Mutating a nanobody against a YlbF family regulator

The target, a YlbF family regulator from Bacillota (possibly one domain of it): MKQSAHNLNQKIKDLEEVKQYLFYKKVIEEDAEIQKLLAKIKQTQDQMQEALKQKQMSNYQNLKKELAQYRFIFEKHPLLQNYLQYKKDVEQILQEVISVLTWE

The starting nanobody: QVQLVESGGGLVQAGGSLRLSCAASGSISSNNIMGWYRQAPGKQRELVATITSSDLIFYADSVKGRFTISRDNAKNTVYLQMNSLKPEDTAVYYCRHIEGNYRDYYDYWGQGTQVTVSS

Here is the predicted structure of the unmutated complex.
């Protein structure tokens, strides 16, 4: 069981689609603009939690609007969209492999 | 090392068209993303369009339907066809080339080409 799963995992990692996905994942991890945007999202979320604790509801609502703007920019970022497409392709391949392995 | 040279910028009237080119030279990896960014005076640089080595294409919403990115792999050149230009498209346009693999990451920028759209 462990040896067969290891062999399958090695064959999956050799697929061109997986190599592409891993490259685009690296691009996201290394891109300074995307990492700065993720940090702003986290910071805004932390500030919202603090505003809620202190019952600063006007500040909370303003921060909520800012968070929505940052998330919109992030979700529309072309480098993220590239990554998500390759991730989706790999997930579909893995689902097909799992389906074959559970067939008969 | 990869070197990028943009060309094709200039002055054009609103509603007009321009075609930008970015020629990449040097040692180029088969796994890459090429893209166009722009920076207007007093504004932050923004991504305009990307194309991957597998021809997956994405555009910023502000240019979708008006701009078309393409590439010629034999020439290692990426193009940006800009139609229905607006004064708001006035900026320095930069080519970006990202390449590598799961262990390595290399990020290159061109020097930029000016696009000016008069009203």
């Amino acid at each position: 069981m462990k040896q067969s799963a290891h062999n399958l995992n090695q064959k999956i990692k050799d697929l061109e689609e997986v190599k592409q996905y891993l490259f685009y994942k690296k691009v996201i991890e290394e891109d300074a603009e995307i990492q700065k945007l993720l940090a702003k999202i986290k910071q805004t979320q932390d500030q919202m939690q603090e505003a809620l604790k202190q019952k600063q509801m006007s500040n909370y609502q303003n921060l909520k609007k800012e968070l929505a703007q940052y998330r919109f920019i992030f979700e529309k970022h072309p480098l993220l969209q590239n990554y998500l497409q390759y991730k989706k392709d790999v997930e579909q391949i893995l689902q097909e492999v799992i389906s074959v392995l559970t067939w008969e | 090392q990869v070197q990028l040279v943009e060309s094709g910028g200039g002055l054009v009237q609103a509603g007009g068209s321009l075609r930008l080119s970015c020629a990449a030279s040097g040692s180029i990896s088969s796994n890459n993303i090429m893209g166009w960014y722009r920076q207007a005076p007093g504004k932050q640089r923004e991504l305009v369009a990307t194309i991957t080595s597998s021809d997956l294409i994405f555009y910023a919403d502000s240019v979708k339907g008006r701009f078309t990115i393409s590439r010629d792999n034999a020439k290692n050149t990426v193009y940006l066809q800009m139609n229905s230009l607006k004064p708001e498209d006035t900026a320095v346009y930069y080519c970006r080339h990202i390449e590598g693999n799961y262990r390595d990451y290399y990020d290159y920028w061109g020097q930029g080409t000016q696009v000016t759209v008069s009203s």

Residues are numbered sequentially along each chain, not by an antibody scheme. All structures and binding outcomes here come from computation, and none has been measured.

The site is mostly helical. The target's Phe23, Tyr24, Val27 and Leu79 form a hydrophobic patch under Ile33 of the nanobody's CDR1. CDR2 lies along the target's Pro78, Gln81, Asn82, Gln85 and Tyr86. CDR3 covers the target's Leu22, Phe23, Lys26, Val27 and Glu30, and its Arg96 forms a salt bridge with the target's Asp31. Every mutation is in the nanobody, and each variant is built on and compared with the best design so far, the incumbent.

1. Phe58 to Tyr with Gly100 to Gln is predicted to be strongly deleterious. In the incumbent, Phe58 in CDR2 rests on the target's Pro78, Gln81 and Asn82, while Gly100 in CDR3 grazes the target's Phe23. The variant has no reliable bound structure, so the added hydroxyl and the new side chain remain equally possible causes.

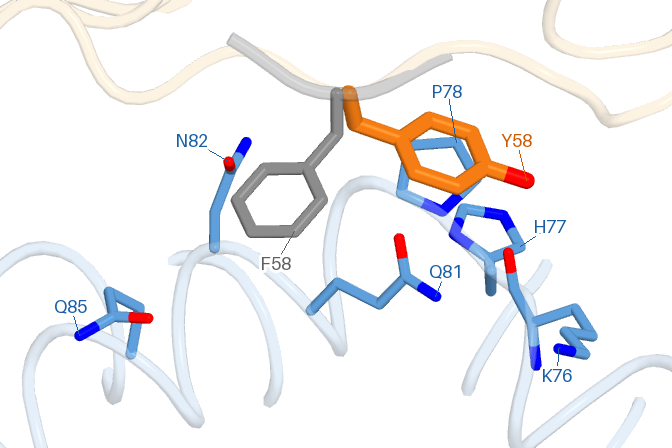
Phe58 to Tyr overlaid on the incumbent's pose near target Pro78, Gln81 and Asn82, with the old side chain gray, the new one orange and target residues blue. In every panel, a dashed line is a polar contact in that particular model; the text goes by what most predictions agree on, which may be fewer bonds.

2. Ile33 to Leu with Ile98 to Asp comes out far behind in the prediction. Both isoleucines cover the target's Phe23 and Val27, and Ile33 also reaches its Tyr24 and Leu79. No dependable pose emerges. Burying a carboxylate against this greasy patch could be costly, though the reshaped side chain at 33 may also matter.

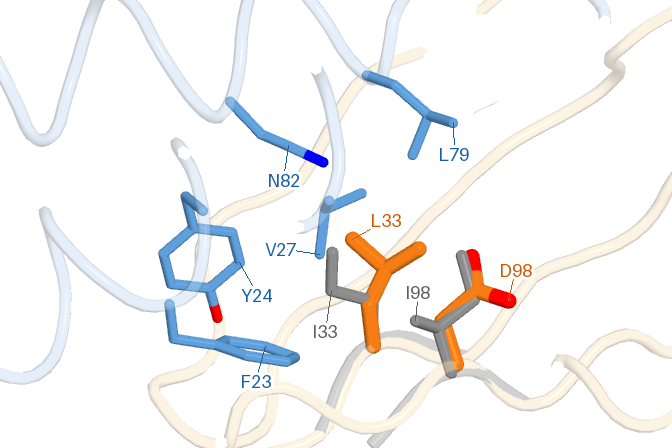
Ile33 to Leu and Ile98 to Asp overlaid on the incumbent's pose by target Phe23, Tyr24 and Val27.

3. With Ser54 to Phe and Gly100 to Ala, the prediction is again strongly deleterious. Ser54 only brushes the target's Gln20 and Tyr86, and the variant's placement is uncertain. Even alanine restricts backbone angles that glycine allows, so CDR3 may be strained, but the new ring in CDR2 could also be responsible.

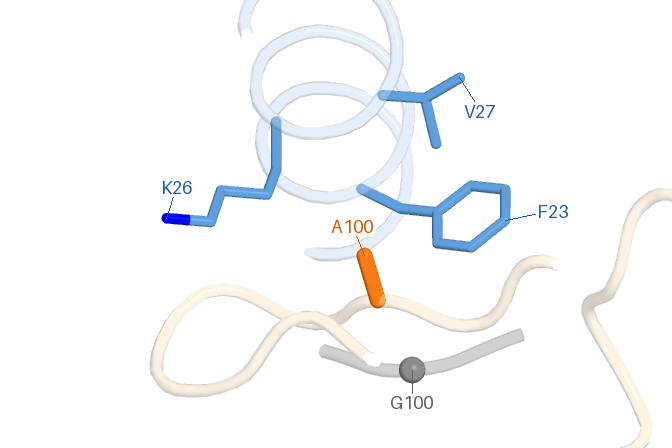
Gly100 to Ala near target Phe23, Lys26 and Val27.

4. Phe58 to Ile with Tyr105 to Phe comes out behind in the prediction. Tyr105 in CDR3 lies against the target's Lys26, Val27 and Glu30. The mutations remove its hydroxyl and replace a flat ring at 58 with a branched chain. Without a trustworthy pose, the contacts cannot say which matters.

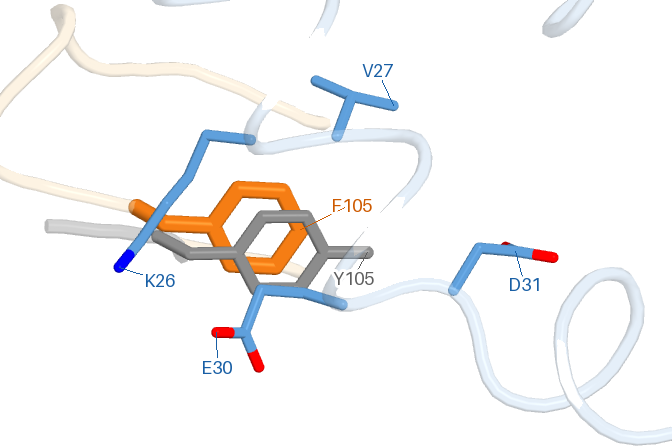
Tyr105 to Phe beside target Lys26, Val27, Glu30 and Asp31.

5. Leu56 to Gly with Gly100 to Lys is predicted to be highly deleterious, and its binding mode is unresolved. Leu56 in CDR2 leans on the target's Gln85 and Tyr86, and glycine has no side chain to do the same. That loss is a plausible cause, alongside another replacement of Gly100.

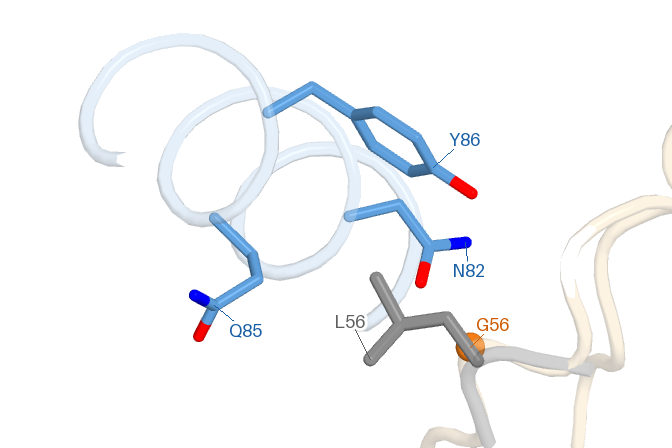
Leu56 to Gly overlaid on the incumbent's pose by target Asn82, Gln85 and Tyr86.

6. Thr52 to Ile and Glu99 to Gln together fall far behind in the prediction. Thr52 in CDR2 sits against the target's Tyr24 and hydrogen bonds to its Tyr86, whereas Glu99 in CDR3 hardly meets the target. The new pose is unreliable, but an isoleucine side chain cannot make that bond, which suggests that position 52 needs polarity.

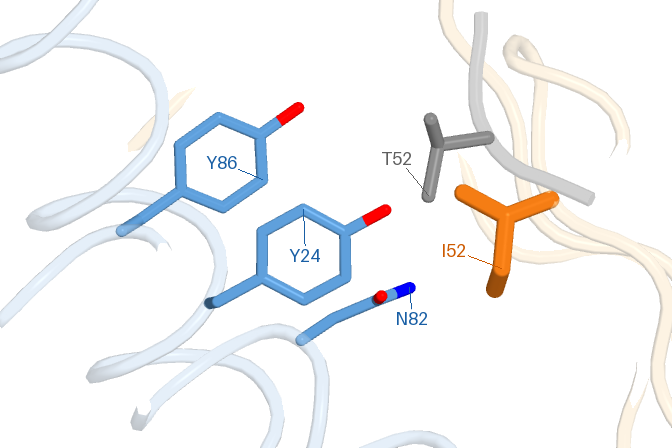
Thr52 to Ile among target Tyr24, Asn82 and Tyr86.

7. Ser54 to Asp with Phe58 to Thr is predicted to be neutral. Asp54 now packs against and hydrogen bonds to the target's Tyr86. Thr58 keeps the contacts with the target's Pro78 and Gln81 and forms a hydrogen bond to its Asn82, while framework Leu47 picks up the target's Leu79. The new bonds may only repay the cost of shedding water and losing the ring. The starting design remains the incumbent.

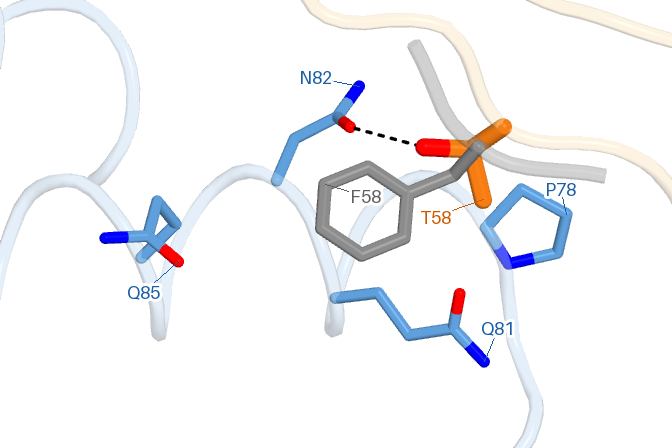
Phe58 to Thr against target Pro78, Gln81, Asn82 and Gln85.

8. The prediction puts Phe58 to Tyr with Ile98 to Val far behind. Both mutations look conservative, yet no convincing complex forms in the model. Valine offers one carbon less to the target's Phe23 and Val27. Tyr58 has now appeared in two large setbacks, which casts suspicion on it without isolating it.

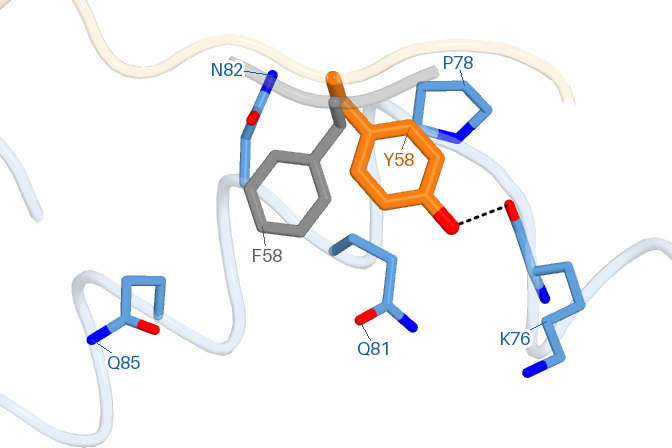
Phe58 to Tyr near target Lys76, Pro78, Gln81 and Asn82.

9. Phe58 to Ile with Gly100 to Val is predicted to be strongly deleterious, with no firm pose to inspect. The drop exceeds that of variant 4, which also carries Ile58. Valine at 100 therefore seems less well tolerated than phenylalanine at 105, perhaps because it constrains the loop.

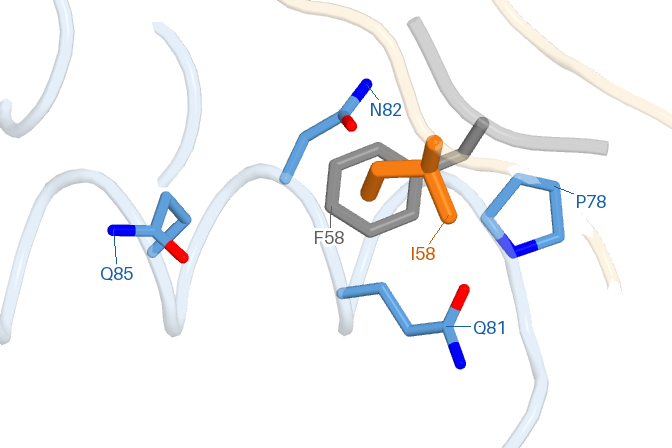
Phe58 to Ile beside target Pro78, Gln81, Asn82 and Gln85.

10. Gly100 to Leu paired with Tyr105 to Phe also lands far behind in the prediction. Leucine might seem suited to the target's nearby Phe23, but the variant cannot be placed with confidence. Small, polar, charged and hydrophobic replacements of Gly100 have all accompanied large losses. Although none comes alone, the pattern suggests that CDR3 needs glycine's flexibility or lack of bulk.

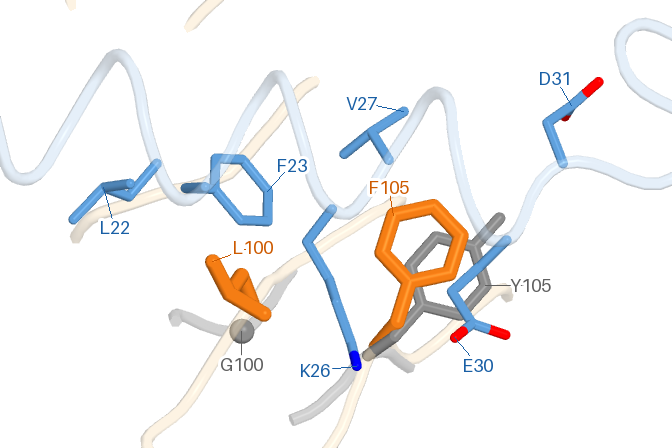
Gly100 to Leu and Tyr105 to Phe overlaid on the incumbent's pose by target Phe23, Lys26, Val27 and Glu30.

11. For Asn32 to Thr with Asn101 to Lys, the predicted effect is strongly deleterious. Asn32 in CDR1 skims the target's Phe23 and Tyr24, and Asn101 in CDR3 skims its Phe23 and Lys26. Such light contacts do not explain the result, and the new pose is uncertain. Altered loop shape or repulsion from the target's Lys26 are possibilities.

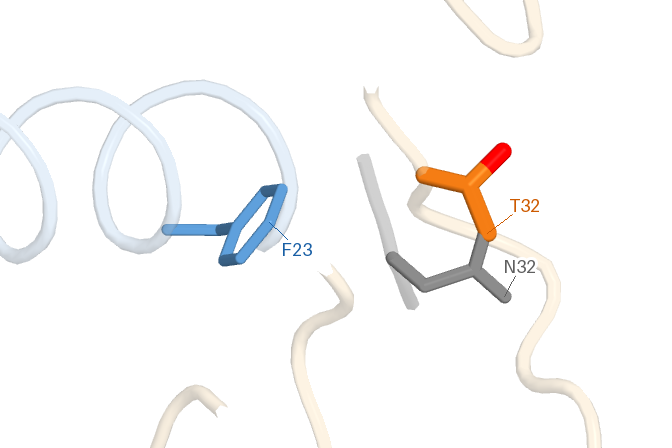
Asn32 to Thr near target Phe23.

12. Tyr59 to Arg with Arg103 to Gly comes out far behind in the prediction. Tyr59 in CDR2 is only marginally in contact with the target's Pro78, as is Arg103 in CDR3 with the target's Lys26. The variant lacks a credible pose, and the old contacts offer no explanation.

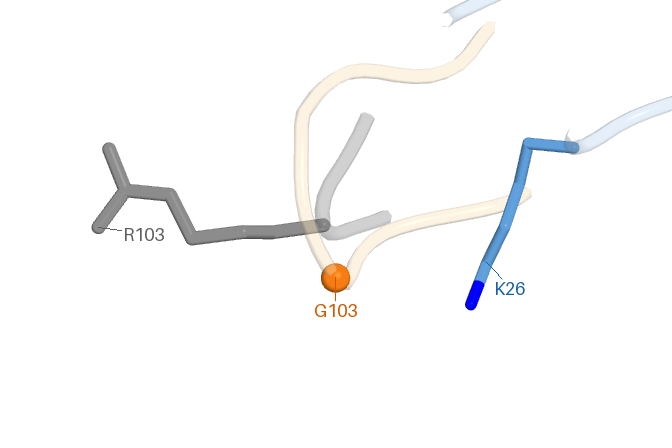
Arg103 to Gly overlaid on the incumbent's pose near target Lys26.

13. Ile33 to Asp with Tyr59 to Leu is predicted to be deleterious. Its placement is doubtful, but aspartate would bring a charge to the target's Phe23, Tyr24, Val27 and Leu79, where isoleucine supplies a nonpolar surface. That mismatch seems a likelier cause than the change at peripheral position 59.

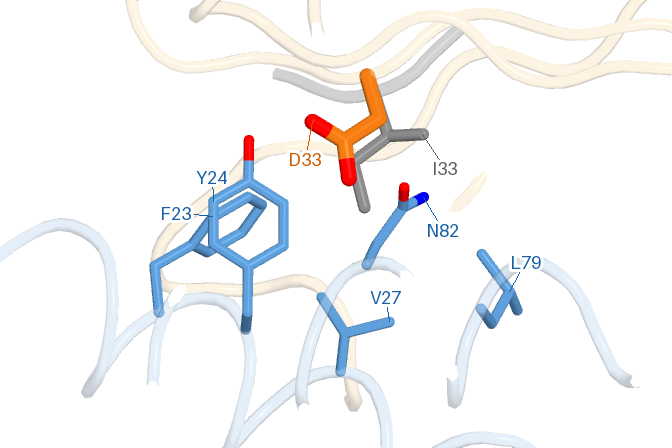
Ile33 to Asp overlaid on the incumbent's pose among target Phe23, Tyr24, Val27 and Leu79.

14. Ser53 to Asn with Phe58 to Leu falls behind in the prediction. Ser53 in CDR2 makes only glancing contact with the target's Tyr24, and there is no dependable new structure. Leucine preserves the nonpolar character of position 58, so either shape matters there or the asparagine carries the cost.

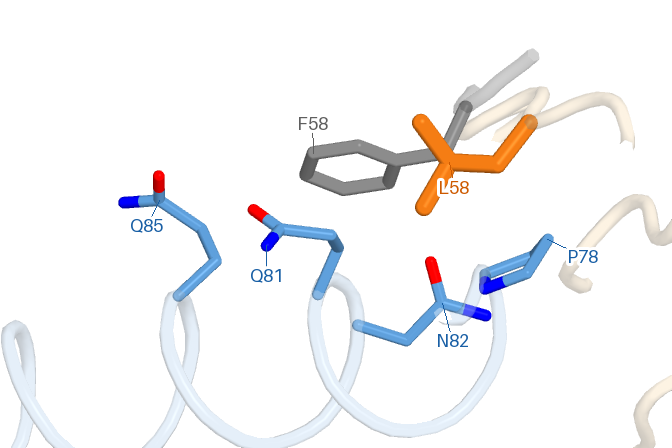
Phe58 to Leu by target Pro78, Gln81, Asn82 and Gln85.

15. Ser54 to His with Phe58 to Met is predicted to be beneficial. His54 packs against the target's Gln20 and hydrogen bonds to it, where serine barely reached. Met58 retains the target's Pro78 and Gln81 but no longer rests on its Asn82. The longer polar group at 54 and the flexible chain at 58 may each help. Both are carried forward in the new incumbent.

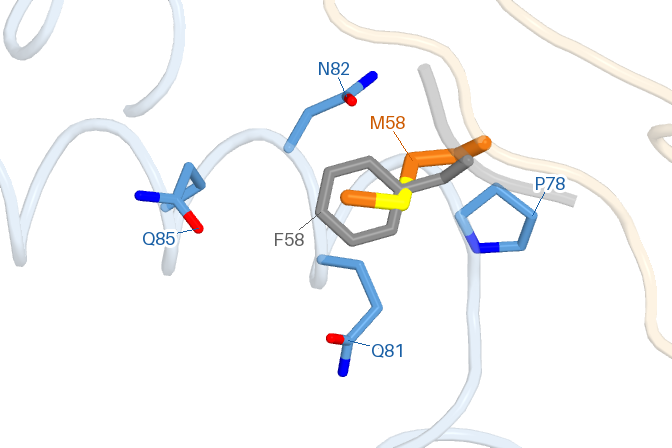
Phe58 to Met against target Pro78, Gln81, Asn82 and Gln85.

16. Ile33 to Val with Thr52 to Asp comes out ahead in the prediction. Val33 keeps the target's Phe23 and Tyr24 but gives up its Val27. Asp52 preserves threonine's contacts and adds a hydrogen bond to the target's Tyr24, so both tyrosine hydroxyls have a partner suited to accepting their hydrogens. Nearby, the nanobody's Asn31 leaves the target's Phe23 to bond with its Gln20, His54 shifts its hydrogen bond from the target's Gln20 to Glu16, and Leu47 gains the target's His77. This polar network may outweigh the lost packing, though neither mutation is isolated. The variant becomes the incumbent.

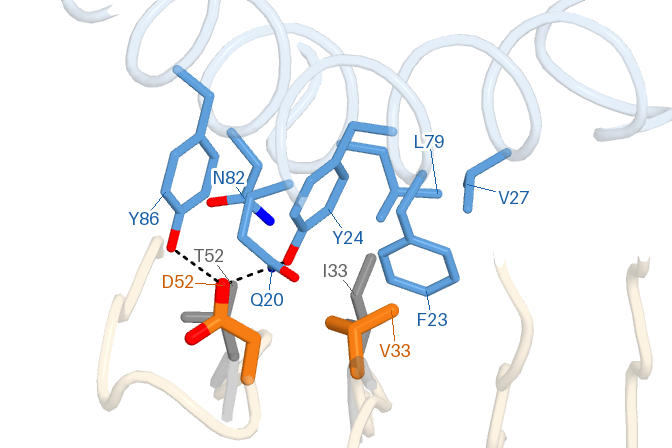
Ile33 to Val and Thr52 to Asp among target Phe23, Tyr24, Val27 and Tyr86.

17. Tyr59 to Leu with Tyr105 to Leu is predicted to be beneficial. Leu105 holds the tyrosine's contacts with the target's Lys26, Val27 and Glu30 and adds its Phe23, while Leu59 still only grazes the target's Pro78. The contacts point to a better nonpolar fit at 105, although the two effects cannot be separated. Leu59 also appears in variant 13, which strengthens the suspicion of Asp33 there. Both mutations are kept.

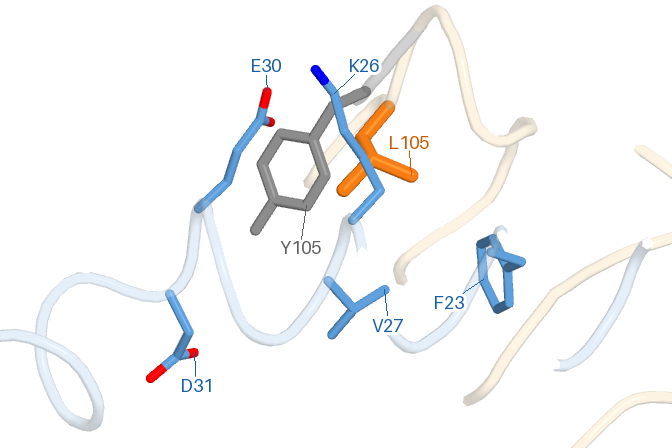
Tyr105 to Leu beside target Phe23, Lys26, Val27 and Glu30.

Variant 17 is the best design overall. It carries Val33, Asp52, His54, Met58, Leu59 and Leu105, and comes out far ahead of the starting nanobody in the prediction, with moderate confidence in its modelled interface.

The final sequence: QVQLVESGGGLVQAGGSLRLSCAASGSISSNNVMGWYRQAPGKQRELVATIDSHDLIMLADSVKGRFTISRDNAKNTVYLQMNSLKPEDTAVYYCRHIEGNYRDLYDYWGQGTQVTVSS

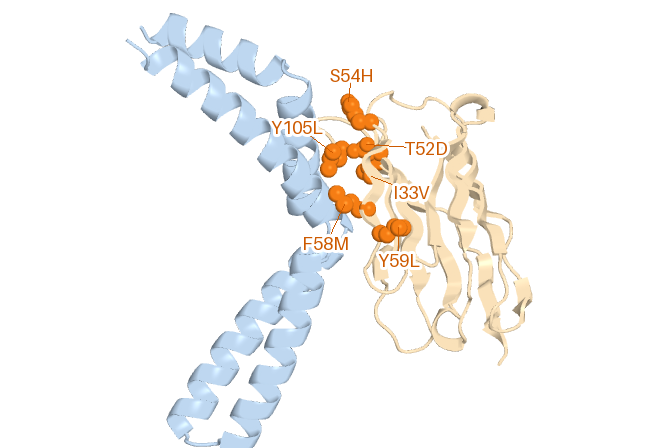
The whole final complex, with the target pale blue, the nanobody pale orange and the side chains that differ from the start as orange spheres.

Against this target, the predictions favor nonpolar cover for the patch around its Phe23, Tyr24 and Val27, supplied by the nanobody's Val33, Ile98 and Leu105. A second packed surface sets the nanobody's Leu47, Leu56 and Met58 along the target's stretch from His77 to Tyr86. Position 58 need not be aromatic: methionine features in an improvement and threonine in a neutral variant, whereas tyrosine, isoleucine and leucine appear only in setbacks.

Around these surfaces, the predictions favor matched polar partners. In the final model, the nanobody's Asp52 bonds to the target's Tyr24 and Tyr86, His54 to the target's Glu16, Asn31 to its Gln20 and Thr50 to its Asn82. The nanobody's Arg96 and framework Arg45 form salt bridges with the target's Asp31 and Glu33, respectively.

Because every mutation comes in a pair, the cautions are inferences. The predictions favor keeping Gly100, and avoiding a charge at nanobody positions 33 and 98, a purely nonpolar side chain at 52 and the loss of the side chain at 56.